# Mutating an antibody Fv against integration host factor subunit beta

The target, integration host factor subunit beta from Rhodopseudomonas palustris: MIKSELVQRIAEHNPHLYQRDVENIVNAILDEIVDALARGDRVELRGFGAFSVKHRPARAGRNPRTGAHVPVDQKSVPFFKTGKEMRERLNREPGNTDTGA

The starting antibody Fv: VH: QVQLQQSGPRLVRPSQTLSLTCAISGDSVNNKTVFWSWIRQSPSRGLEWLGRTILSEKVYNDYAVSVKSRITVNPDTSRNQFTLQLNSVTPEDTALYYCARDDKDSSPGLEDAFDYWGQGTLVTVSS VL: QSALTQPASVSGSPGQSITISCTGTSSDVGIMLYVNWYQQHPDKAPKVLLYENSKRPSGVSSRFSGSKSGNTASLTISGLQAEDQADYHCSSKANLIEHVFGGGTKLTVL

Backbone model:
Amino acid sequence: MIKSELVQRIAEHNPHLYQRDVENIVNAILDEIVDALARGDRVELRGFGAFSVKHRPARAGRNPRTGAHVPVDQKSVPFFKTGKEMRERLNREPGNTDTGA
Amino acid sequence: QVQLQQSGPRLVRPSQTLSLTCAISGDSVNNKTVFWSWIRQSPSRGLEWLGRTILSEKVYNDYAVSVKSRITVNPDTSRNQFTLQLNSVTPEDTALYYCARDDKDSSPGLEDAFDYWGQGTLVTVSS
Amino acid sequence: QSALTQPASVSGSPGQSITISCTGTSSDVGIMLYVNWYQQHPDKAPKVLLYENSKRPSGVSSRFSGSKSGNTASLTISGLQAEDQADYHCSSKANLIEHVFGGGTKLTVL
């Protein structure tokens, strides 16, 4: 599912809102999350999960064409950890038949 | 071609209910991509949006704060029309009343703009 | 008092350019301000002239143009013609639900 499809689905479930307003709200939420992470802040959304920044240490690597050693600089990466409620929904048992494998 | 045809009484006594009807041709009152609105015009206040309806899985209504305690807008799918009821009218409710269509999404319409209007009904509130 | 302020009247001679302003307060123009313009001839319903500040519907002359800077939107009519004599209304959304209109501007072509 891409962002435009997400916006469309939200607009269909909220018939009293203009699609332009739904799109602007979705973009504002995403932009606020990005801006917080760019500052090094954590974003905690109760009942959903938390976004944070992880810093990967500098390391040595290799040029795959020559085998030469090259440095790989430290970088920051986004990290998301689910909350309890989301994990429970993702692992909900719909009724299964265990084959004993 | 979308057309909006208004009907209703032109004279209403104070404290009574103003009732107007807007019949739709070329579109359906249950079109999920548009709002159906009532707008009025007076010399003292100009154009004034009163409220709207949209019929999706159920009826959704929105009303201007200034009239929300007195207004009801209802769709009628059997007659392909929508109505305005404004309760407890006073002479300040004397105005030219319009129904109008407004696109809820951008394709192919004019999002947030009233693209089709009724012919207008001058309603006078007096004894 | 309208939430959007327009001059009550403007005038111009044929062939001139004129500009009609529409100014909101900061609370009335909100986060999501998109200004529409309507033209209204005597005894007729309003007709969409511009939407989303500056976009023209099909069939609207390029003589009509719009802009917005801060809390002020402007409608400019170039090459003024006798048929342009009408009332002009701006509108915006004050919030996710309510539409507000300016008080209207009467354009006289001299």

The site of interest is a loop of the target, Asn14, Pro15, His16, Leu17 and Tyr18, between two helices. Ala11 and Glu12 lie in the helix before it, and Gln19, Arg20, Asp21, Asn24 and Ile25 in the helix after it. Antibody residues always carry HC or LC, for heavy or light chain, and residues without a prefix are the target's. Numbering runs sequentially along each chain and follows no antibody scheme.

Nothing here is measured: the structures are predicted, and each mutation's effect is inferred from how the model scores the interface. The starting Fv, which the model cannot place reliably on the target, is the current lead as we begin.

## Trial 1: HC K104R and LC L33K

HC Lys104 in CDR-H3 becomes arginine and LC Leu33 in CDR-L1 becomes lysine; neither old residue has an assignable partner. Computed binding is essentially unchanged, and the current lead stays. A broader hydrogen-bond donor and an added positive charge leave the docking unsettled.

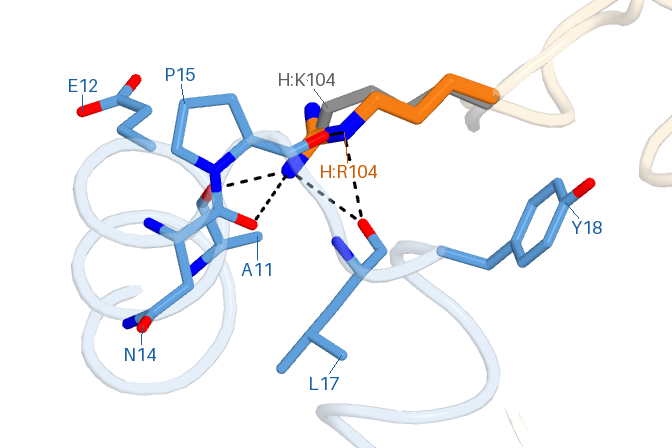
HC K104R beside target Ala11, Asn14, Pro15 and Leu17, with the old side chain gray, the new one orange and target residues blue. Throughout, dashed lines are the polar contacts of just the one model drawn; the discussion ignores those that don't recur across predictions.

## Trial 2: HC D103N

HC Asp103 in CDR-H3, with no defined contact, becomes its neutral amide. The variant comes out about level in the prediction and is not kept. Removing this charge alone gives the Fv no definite orientation.

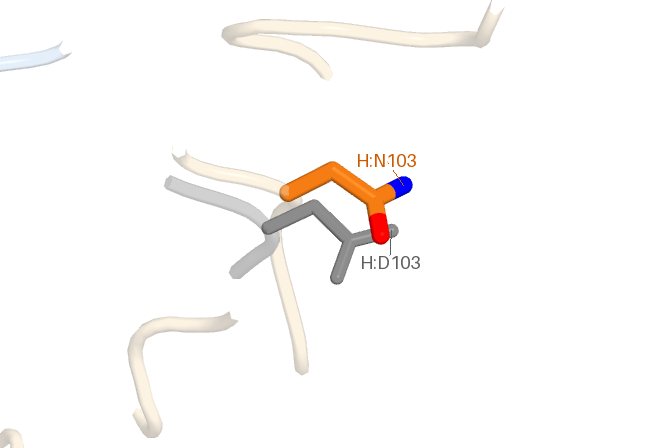
HC D103N, with no target residue near enough to be drawn.

## Trial 3: HC K104V and HC D112E

In CDR-H3, HC Lys104 becomes a short, branched valine, while HC Asp112 grows by a methylene and keeps its charge. The pair is inferior by the score. With the placement still uncertain, neither mutation can be singled out.

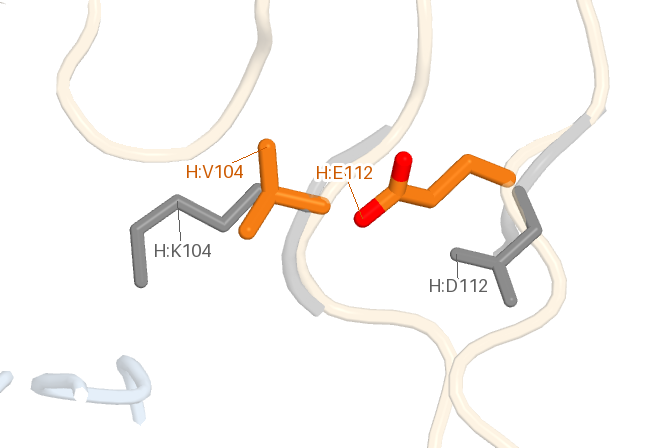
HC K104V and HC D112E, with the old binder laid onto the new pose and no target residue near enough to be drawn.

## Trial 4: LC L33K

The hydrophobic LC Leu33 becomes lysine, this time alone. Computed binding goes down, and no dependable pose appears. Since the same mutation breaks even alongside HC K104R in trial 1, the arginine may offset a cost of the lysine.

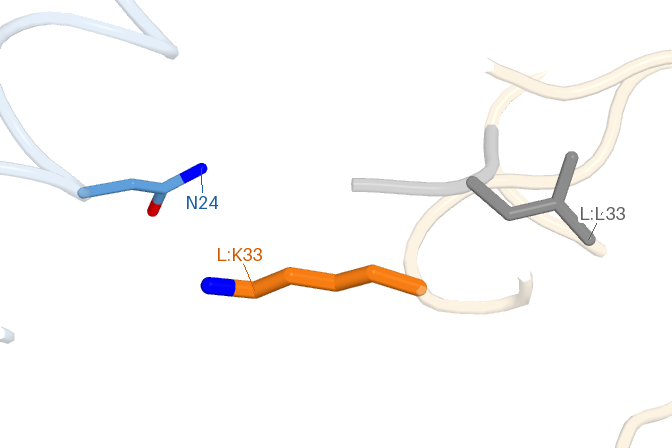
LC L33K beside target Asn24.

## Trial 5: HC F35L, HC R52L, HC K104Y and LC L96N

Leucines replace HC Phe35 in CDR-H1 and HC Arg52 in CDR-H2, HC Lys104 becomes tyrosine, and LC Leu96 in CDR-L3 becomes asparagine. The variant comes out behind in the prediction. The heavy chain gives up two positive charges, but there are no trustworthy contacts to connect that to the result.

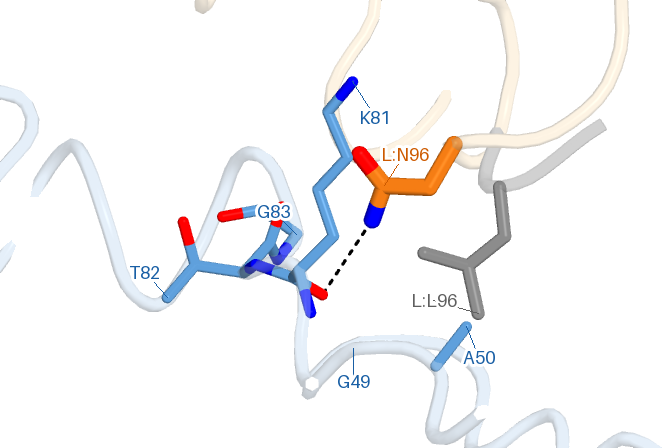
LC L96N near target Gly49, Ala50, Lys81, Thr82 and Gly83, with the old binder laid onto the new pose.

## Trial 6: HC F35A, HC S56A, HC E111Q and LC K93Q

HC Phe35 and HC Ser56, the latter in CDR-H2, are trimmed to alanine. Glutamines neutralize HC Glu111 in CDR-H3 and LC Lys93 in CDR-L3. This set is inferior by the score, and the complex remains too uncertain to say why.

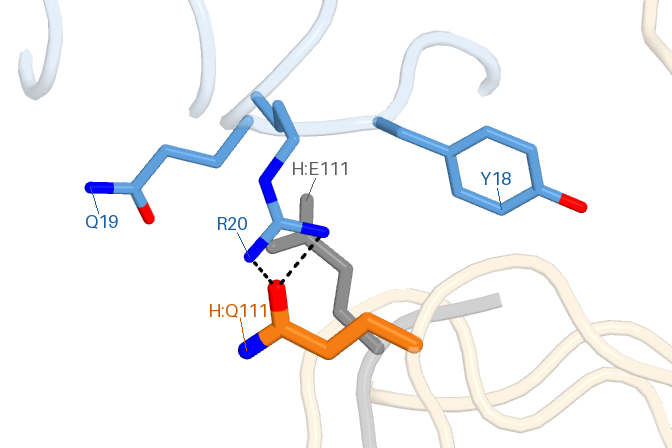
HC E111Q beside target Tyr18, Gln19 and Arg20.

## Trial 7: HC F35A, HC K104R, HC D112G and LC N95S

HC Phe35 loses its ring, HC Lys104 becomes arginine, HC Asp112 becomes glycine, and LC Asn95 in CDR-L3 shortens to serine. Computed binding falls. The model again finds no convincing placement, so a useful mutation could be masked by a harmful one.

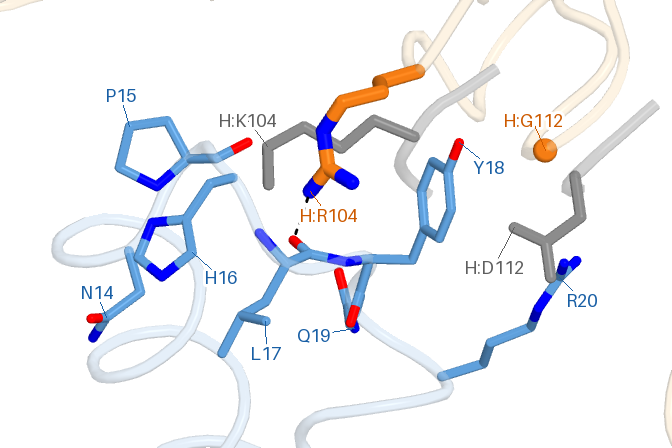
HC K104R and HC D112G with the target stretch from Asn14 to Arg20.

## Trial 8: HC D102E, HC D103N, LC K93H and LC H99D

In CDR-H3, HC Asp102 lengthens to glutamate and HC Asp103 becomes asparagine. In CDR-L3, LC Lys93 becomes histidine and LC His99 becomes aspartate. The score hardly moves, and the current lead stands. Redistributing charge across these loops does not resolve the docking.

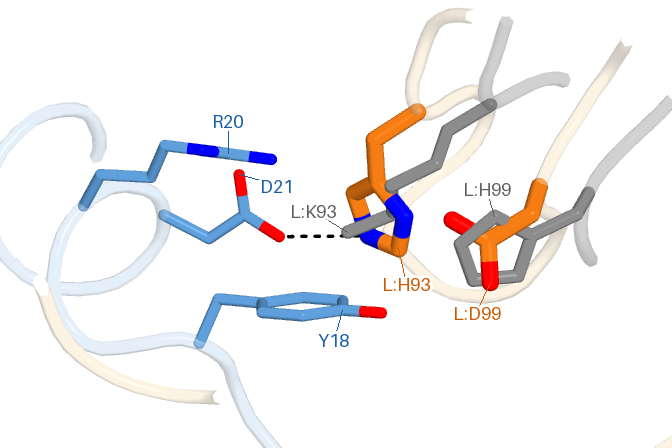
LC K93H and LC H99D beside target Tyr18, Arg20 and Asp21.

## Trial 9: HC D105Y, LC Y34D, LC E52A and LC K93I

HC Asp105 in CDR-H3 becomes tyrosine, and LC Tyr34 in CDR-L1 makes the opposite exchange. LC Glu52 in CDR-L2 and LC Lys93 trade their charges for alanine and isoleucine. The design falls behind in the prediction, with no settled interface to explain the loss.

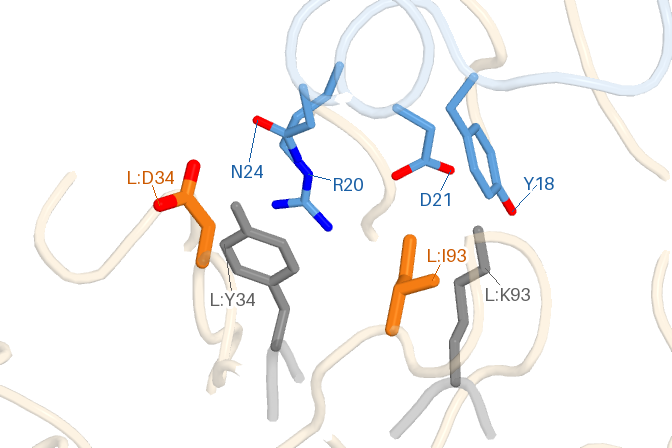
LC K93I and LC Y34D beside target Tyr18, Arg20, Asp21 and Asn24.

## Trial 10: HC F35L, HC S56A, LC M32F and LC H99P

HC Phe35 becomes leucine, HC Ser56 alanine, LC Met32 in CDR-L1 phenylalanine, and LC His99 proline. The result is inferior by the score. Proline could constrain CDR-L3 unfavorably, though without a credible pose that is conjecture.

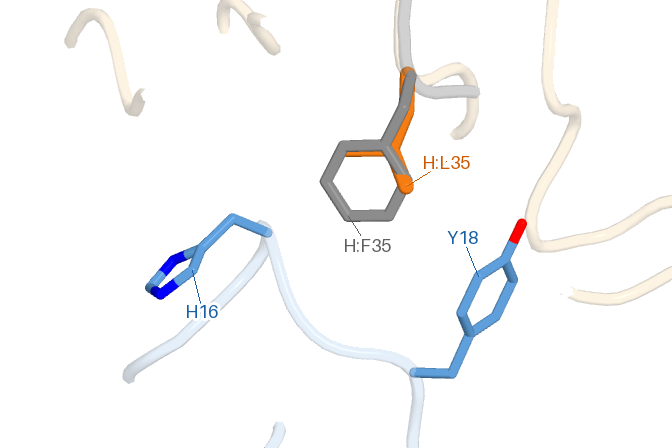
HC F35L near target His16 and Tyr18, with the old binder laid onto the new pose.

## Trial 11: HC K104R, HC D105Y, HC D112G and LC L33K

HC Lys104 becomes arginine, HC Asp105 tyrosine, HC Asp112 glycine and LC Leu33 lysine, all at positions without defined contacts. Computed binding goes up sharply, and the variant becomes the current lead, carrying all four mutations forward.

The Fv now has a definite pose. HC Arg104 lies against Pro15 and hydrogen-bonds to the backbone of Ala11, Asn14, Pro15 and Leu17, while its own main chain pairs with that of Gln19. Carbonyls are often exposed where a helix ends, and a guanidinium group is well shaped to reach them. HC Tyr105 rests on Ala11 and Gln19, and LC Lys33 hydrogen-bonds to Asn24. HC Gly112 only grazes Tyr18 and Arg20, so it may contribute room or flexibility.

Each of these mutations has already appeared in a variant that tied or lost. The gain therefore seems to depend on combining them, or on leaving out their earlier companions.

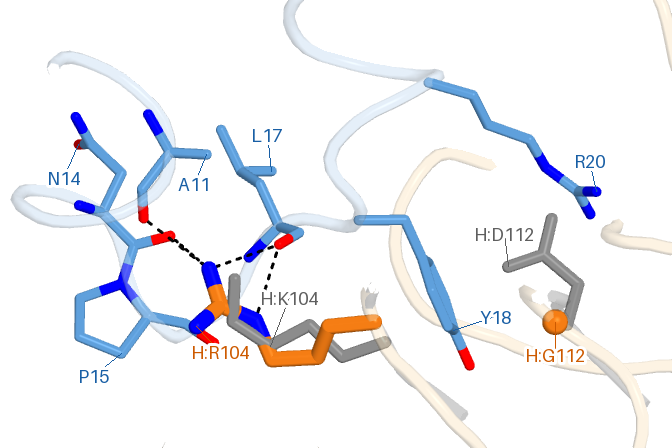
HC K104R and HC D112G with target Ala11, Asn14, Pro15, Leu17, Tyr18 and Arg20.

## Trial 12: LC K93Q

LC Lys93, which leans on Tyr18 and forms a salt bridge with Asp21, becomes glutamine. The variant is superior by the score and takes over as the current lead.

LC Gln93 stays against Tyr18 and hydrogen-bonds to both Arg20 and Asp21. An amide can donate and accept, so it probably suits these adjacent opposite charges better than lysine, which attracts one and repels the other. Nearby, the hydrogen bond to Asn24 passes from LC Lys33 to LC Tyr34. The same mutation belongs to the losing set of trial 6, where it has other companions and no established interface to refine.

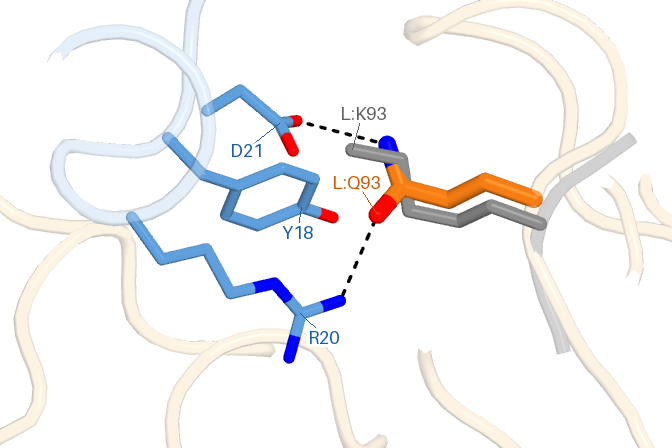
LC K93Q beside target Tyr18, Arg20 and Asp21.

## Trial 13: HC Y105L and LC L96N

HC Tyr105, resting on Gln19, becomes leucine, and LC Leu96, resting on Asp21, becomes asparagine. The pair comes out far behind in the prediction.

HC Leu105 still meets Gln19, but LC Asn96 only brushes Tyr18 and Asp21. Elsewhere HC Phe35 leaves Pro15, and the hydrogen bonds from HC Arg52 to the His16 backbone and from LC Gln93 to Asp21 disappear. New contacts with His16 and Gln19 evidently do not compensate. The aromatic ring, the light-chain leucine or both may hold the Fv in register.

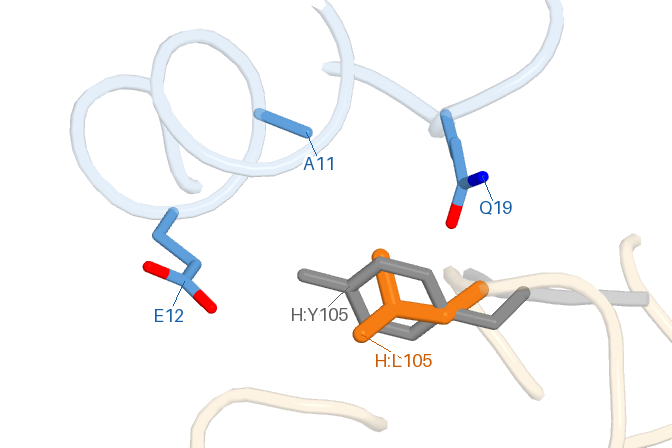
HC Y105L beside target Ala11, Glu12 and Gln19.

## Trial 14: HC I54Y, HC D103M, LC K33N and LC L96F

HC Ile54 in CDR-H2 sits on Pro15 and LC Leu96 on Asp21; both become aromatic. HC Asp103 and LC Lys33, which skim Tyr18 and Asn24 respectively, become methionine and asparagine. Computed binding goes down.

HC Tyr54 covers Pro15 and His16, LC Phe96 reaches Leu17, Asp21 and Ile25, and CDR-L1 gains packing on Asn24 and Ile25. HC Met103 stays marginal, and LC Asn33 has no steady partner. However, HC Phe35 loses Pro15 and His16, and HC Arg104 loses its bond to Ala11. Added bulk may be buying peripheral contact at the expense of the central fit.

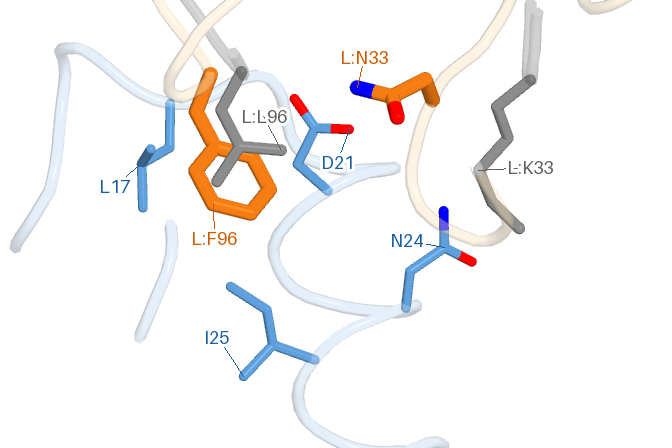
LC L96F and LC K33N beside target Leu17, Asp21, Asn24 and Ile25.

## Trial 15: HC R104K, HC Y105D, HC E111Q and LC K33E

HC Arg104, which grips the target backbone, and HC Tyr105, on Gln19, revert to lysine and aspartate. HC Glu111, which contacts Tyr18 and Arg20 and hydrogen-bonds to the backbone of Gln19 and Arg20, becomes glutamine. LC Lys33, just reaching Asn24, becomes glutamate. The variant is inferior by the score.

HC Lys104 keeps the bonds to Ala11, Leu17 and Gln19 but lacks those to Asn14 and Pro15, and HC Asp105 scarcely meets Gln19. HC Gln111 and LC Glu33 reproduce the old contacts, while HC Ile54 slips off Pro15 and LC Leu96 off Asp21. A looser hold by CDR-H3 is a plausible cause, although the altered charges could also matter.

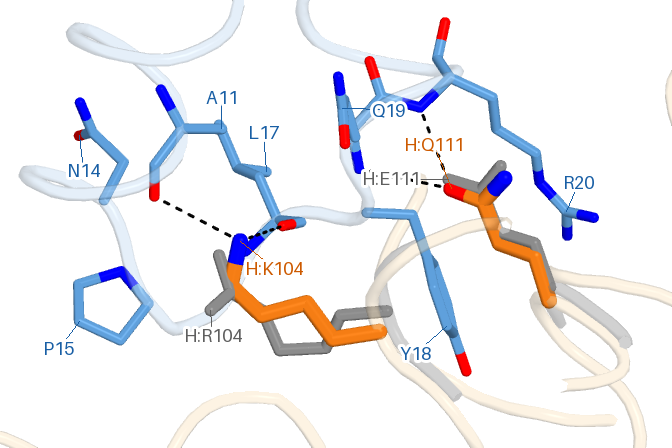
HC R104K and HC E111Q with target Ala11, Asn14, Pro15 and Leu17 through Arg20.

## Trial 16: HC S56A and HC D102T

HC Ser56, against Pro15, becomes alanine. HC Asp102, which touches Tyr18 and hydrogen-bonds to it, becomes threonine. The design comes out slightly ahead in the prediction, and both mutations join the current lead.

The new residues keep the same contacts, while HC Tyr105 regains Ala11 and LC Leu96 picks up Leu17. Alanine may better match the nonpolar proline ring, and threonine may hold the tyrosine without burying a charge. The small gain cannot be divided between them.

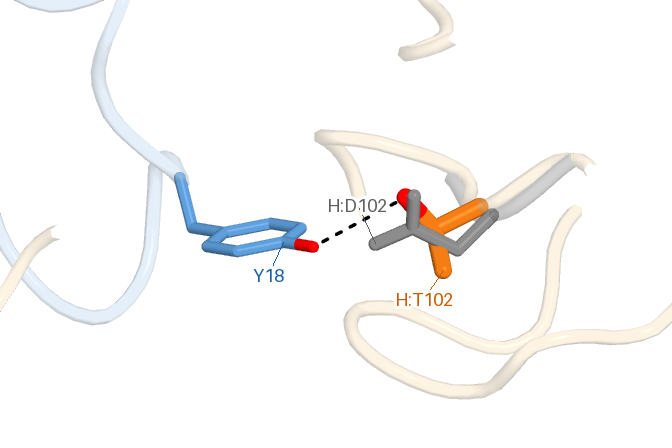
HC D102T beside target Tyr18.

## Trial 17: LC E52Q

LC Glu52, in only glancing contact with Arg20, becomes glutamine. Computed binding drops, and the glutamate is retained.

LC Gln52 touches Arg20 just as lightly, so direct contact does not explain the result. The acid may attract the arginine from a distance and help orient the light chain. Consistent with a shift, LC Tyr34 loses its hydrogen bond to Asn24 and LC Gln93 its bond to Asp21, while HC Tyr60 and HC Asp62 gain contact with His16.

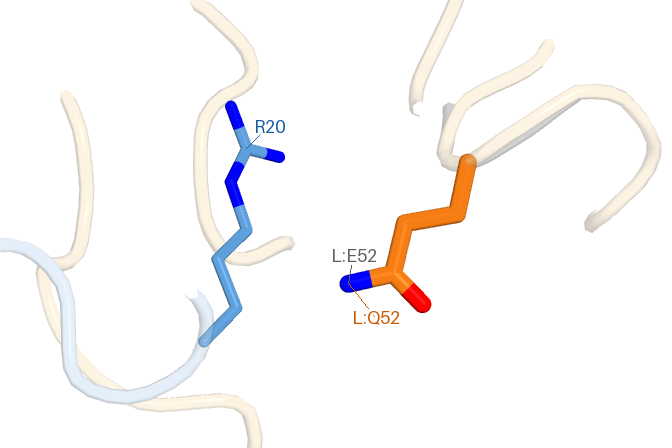
LC E52Q beside target Arg20.

## Trial 18: HC F35V and LC K33Y

HC Phe35, which spans Pro15, His16, Leu17 and Tyr18, becomes valine. LC Lys33, at the fringe of Asn24, becomes tyrosine. The variant is far inferior by the score.

HC Val35 makes no steady contact, and LC Tyr33 remains peripheral. Despite some new packing elsewhere, HC Ala56 leaves Pro15, HC Thr102 loses its bond to Tyr18, and HC Arg104 loses its bond to Asn14. The missing ring is the likelier cause, since valine seems too short to support the target loop, but the mutations are not tested separately.

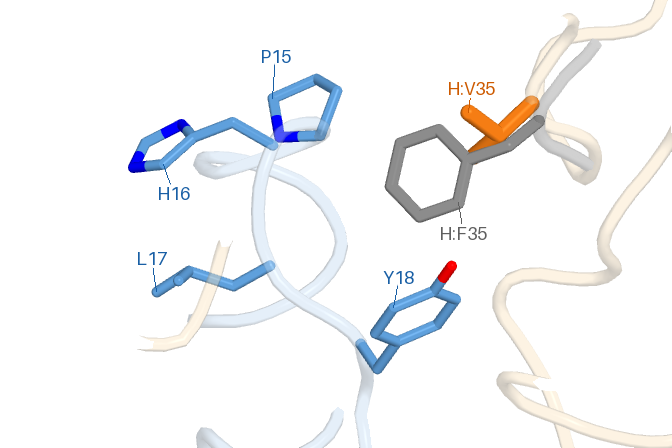
HC F35V beside target Pro15, His16, Leu17 and Tyr18.

## Trial 19: HC R104L

HC Arg104, lying on Pro15 and bonded to the backbone of Ala11, Asn14, Pro15, Leu17 and Gln19, becomes leucine. Computed binding goes down steeply, and the current lead stays.

The model can no longer place the Fv with confidence. A leucine side chain can pack but cannot donate hydrogen bonds, so this lone mutation strongly suggests that the arginine's polar network anchors the complex.

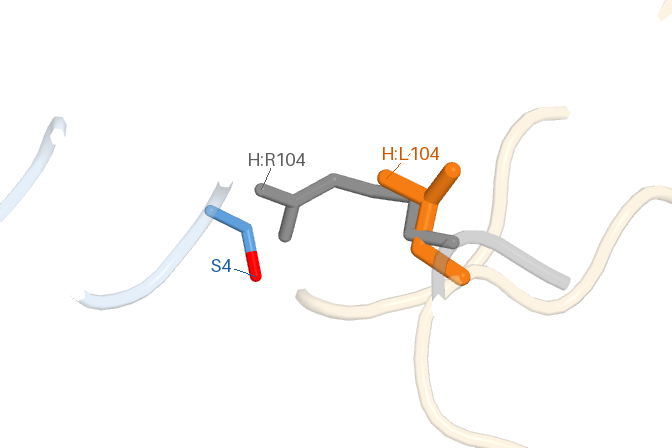
HC R104L with target Ser4.

## The resulting design

The best design overall is the one from trial 16: VH: QVQLQQSGPRLVRPSQTLSLTCAISGDSVNNKTVFWSWIRQSPSRGLEWLGRTILAEKVYNDYAVSVKSRITVNPDTSRNQFTLQLNSVTPEDTALYYCARTDRYSSPGLEGAFDYWGQGTLVTVSS VL: QSALTQPASVSGSPGQSITISCTGTSSDVGIMKYVNWYQQHPDKAPKVLLYENSKRPSGVSSRFSGSKSGNTASLTISGLQAEDQADYHCSSQANLIEHVFGGGTKLTVL

It carries HC S56A, HC D102T, HC K104R, HC D105Y, HC D112G, LC L33K and LC K93Q. It is far superior to the starting Fv by the score, although its predicted interface is only moderately confident.

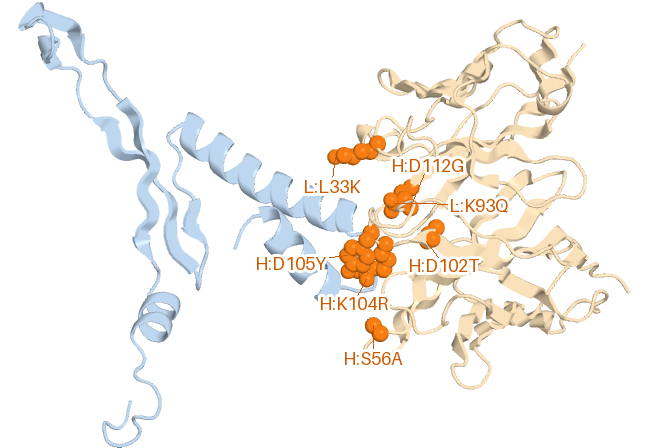
The whole final complex, with the target pale blue, the binder pale orange and side chains that differ from the start as orange spheres.

## What this target wants from a binder

The predictions favor a binder that hydrogen-bonds to the exposed backbone between Ala11 and Arg20 and packs around Pro15 and Tyr18. The clearest preference is for arginine at HC 104, though it does not suffice alone. HC Glu111 and HC Arg52 add further bonds to the target backbone. HC Phe35 lays an aromatic face along the loop, HC Ile54, HC Ala56 and HC Tyr60 surround Pro15, and HC Thr102 and LC His99 give Tyr18 polar partners.

Along the following helix, the predictions favor a neutral amide at LC 93 for Arg20 and Asp21, and an acid at LC 52 near Arg20, each supported by a single mutation. LC Tyr34 supplies a hydrogen bond to Asn24. Tyrosine at HC 105 and leucine at LC 96 also appear preferred, on the weaker evidence of combined mutations.

The changes to avoid, by these predictions, are an aliphatic residue at HC 104, loss of the charge at LC 52 and, less certainly, a smaller side chain at HC 35. Extra bulk at HC 54 and LC 96 also deserves caution, since the variant that gains contacts there loosens its modelled hold on the central loop.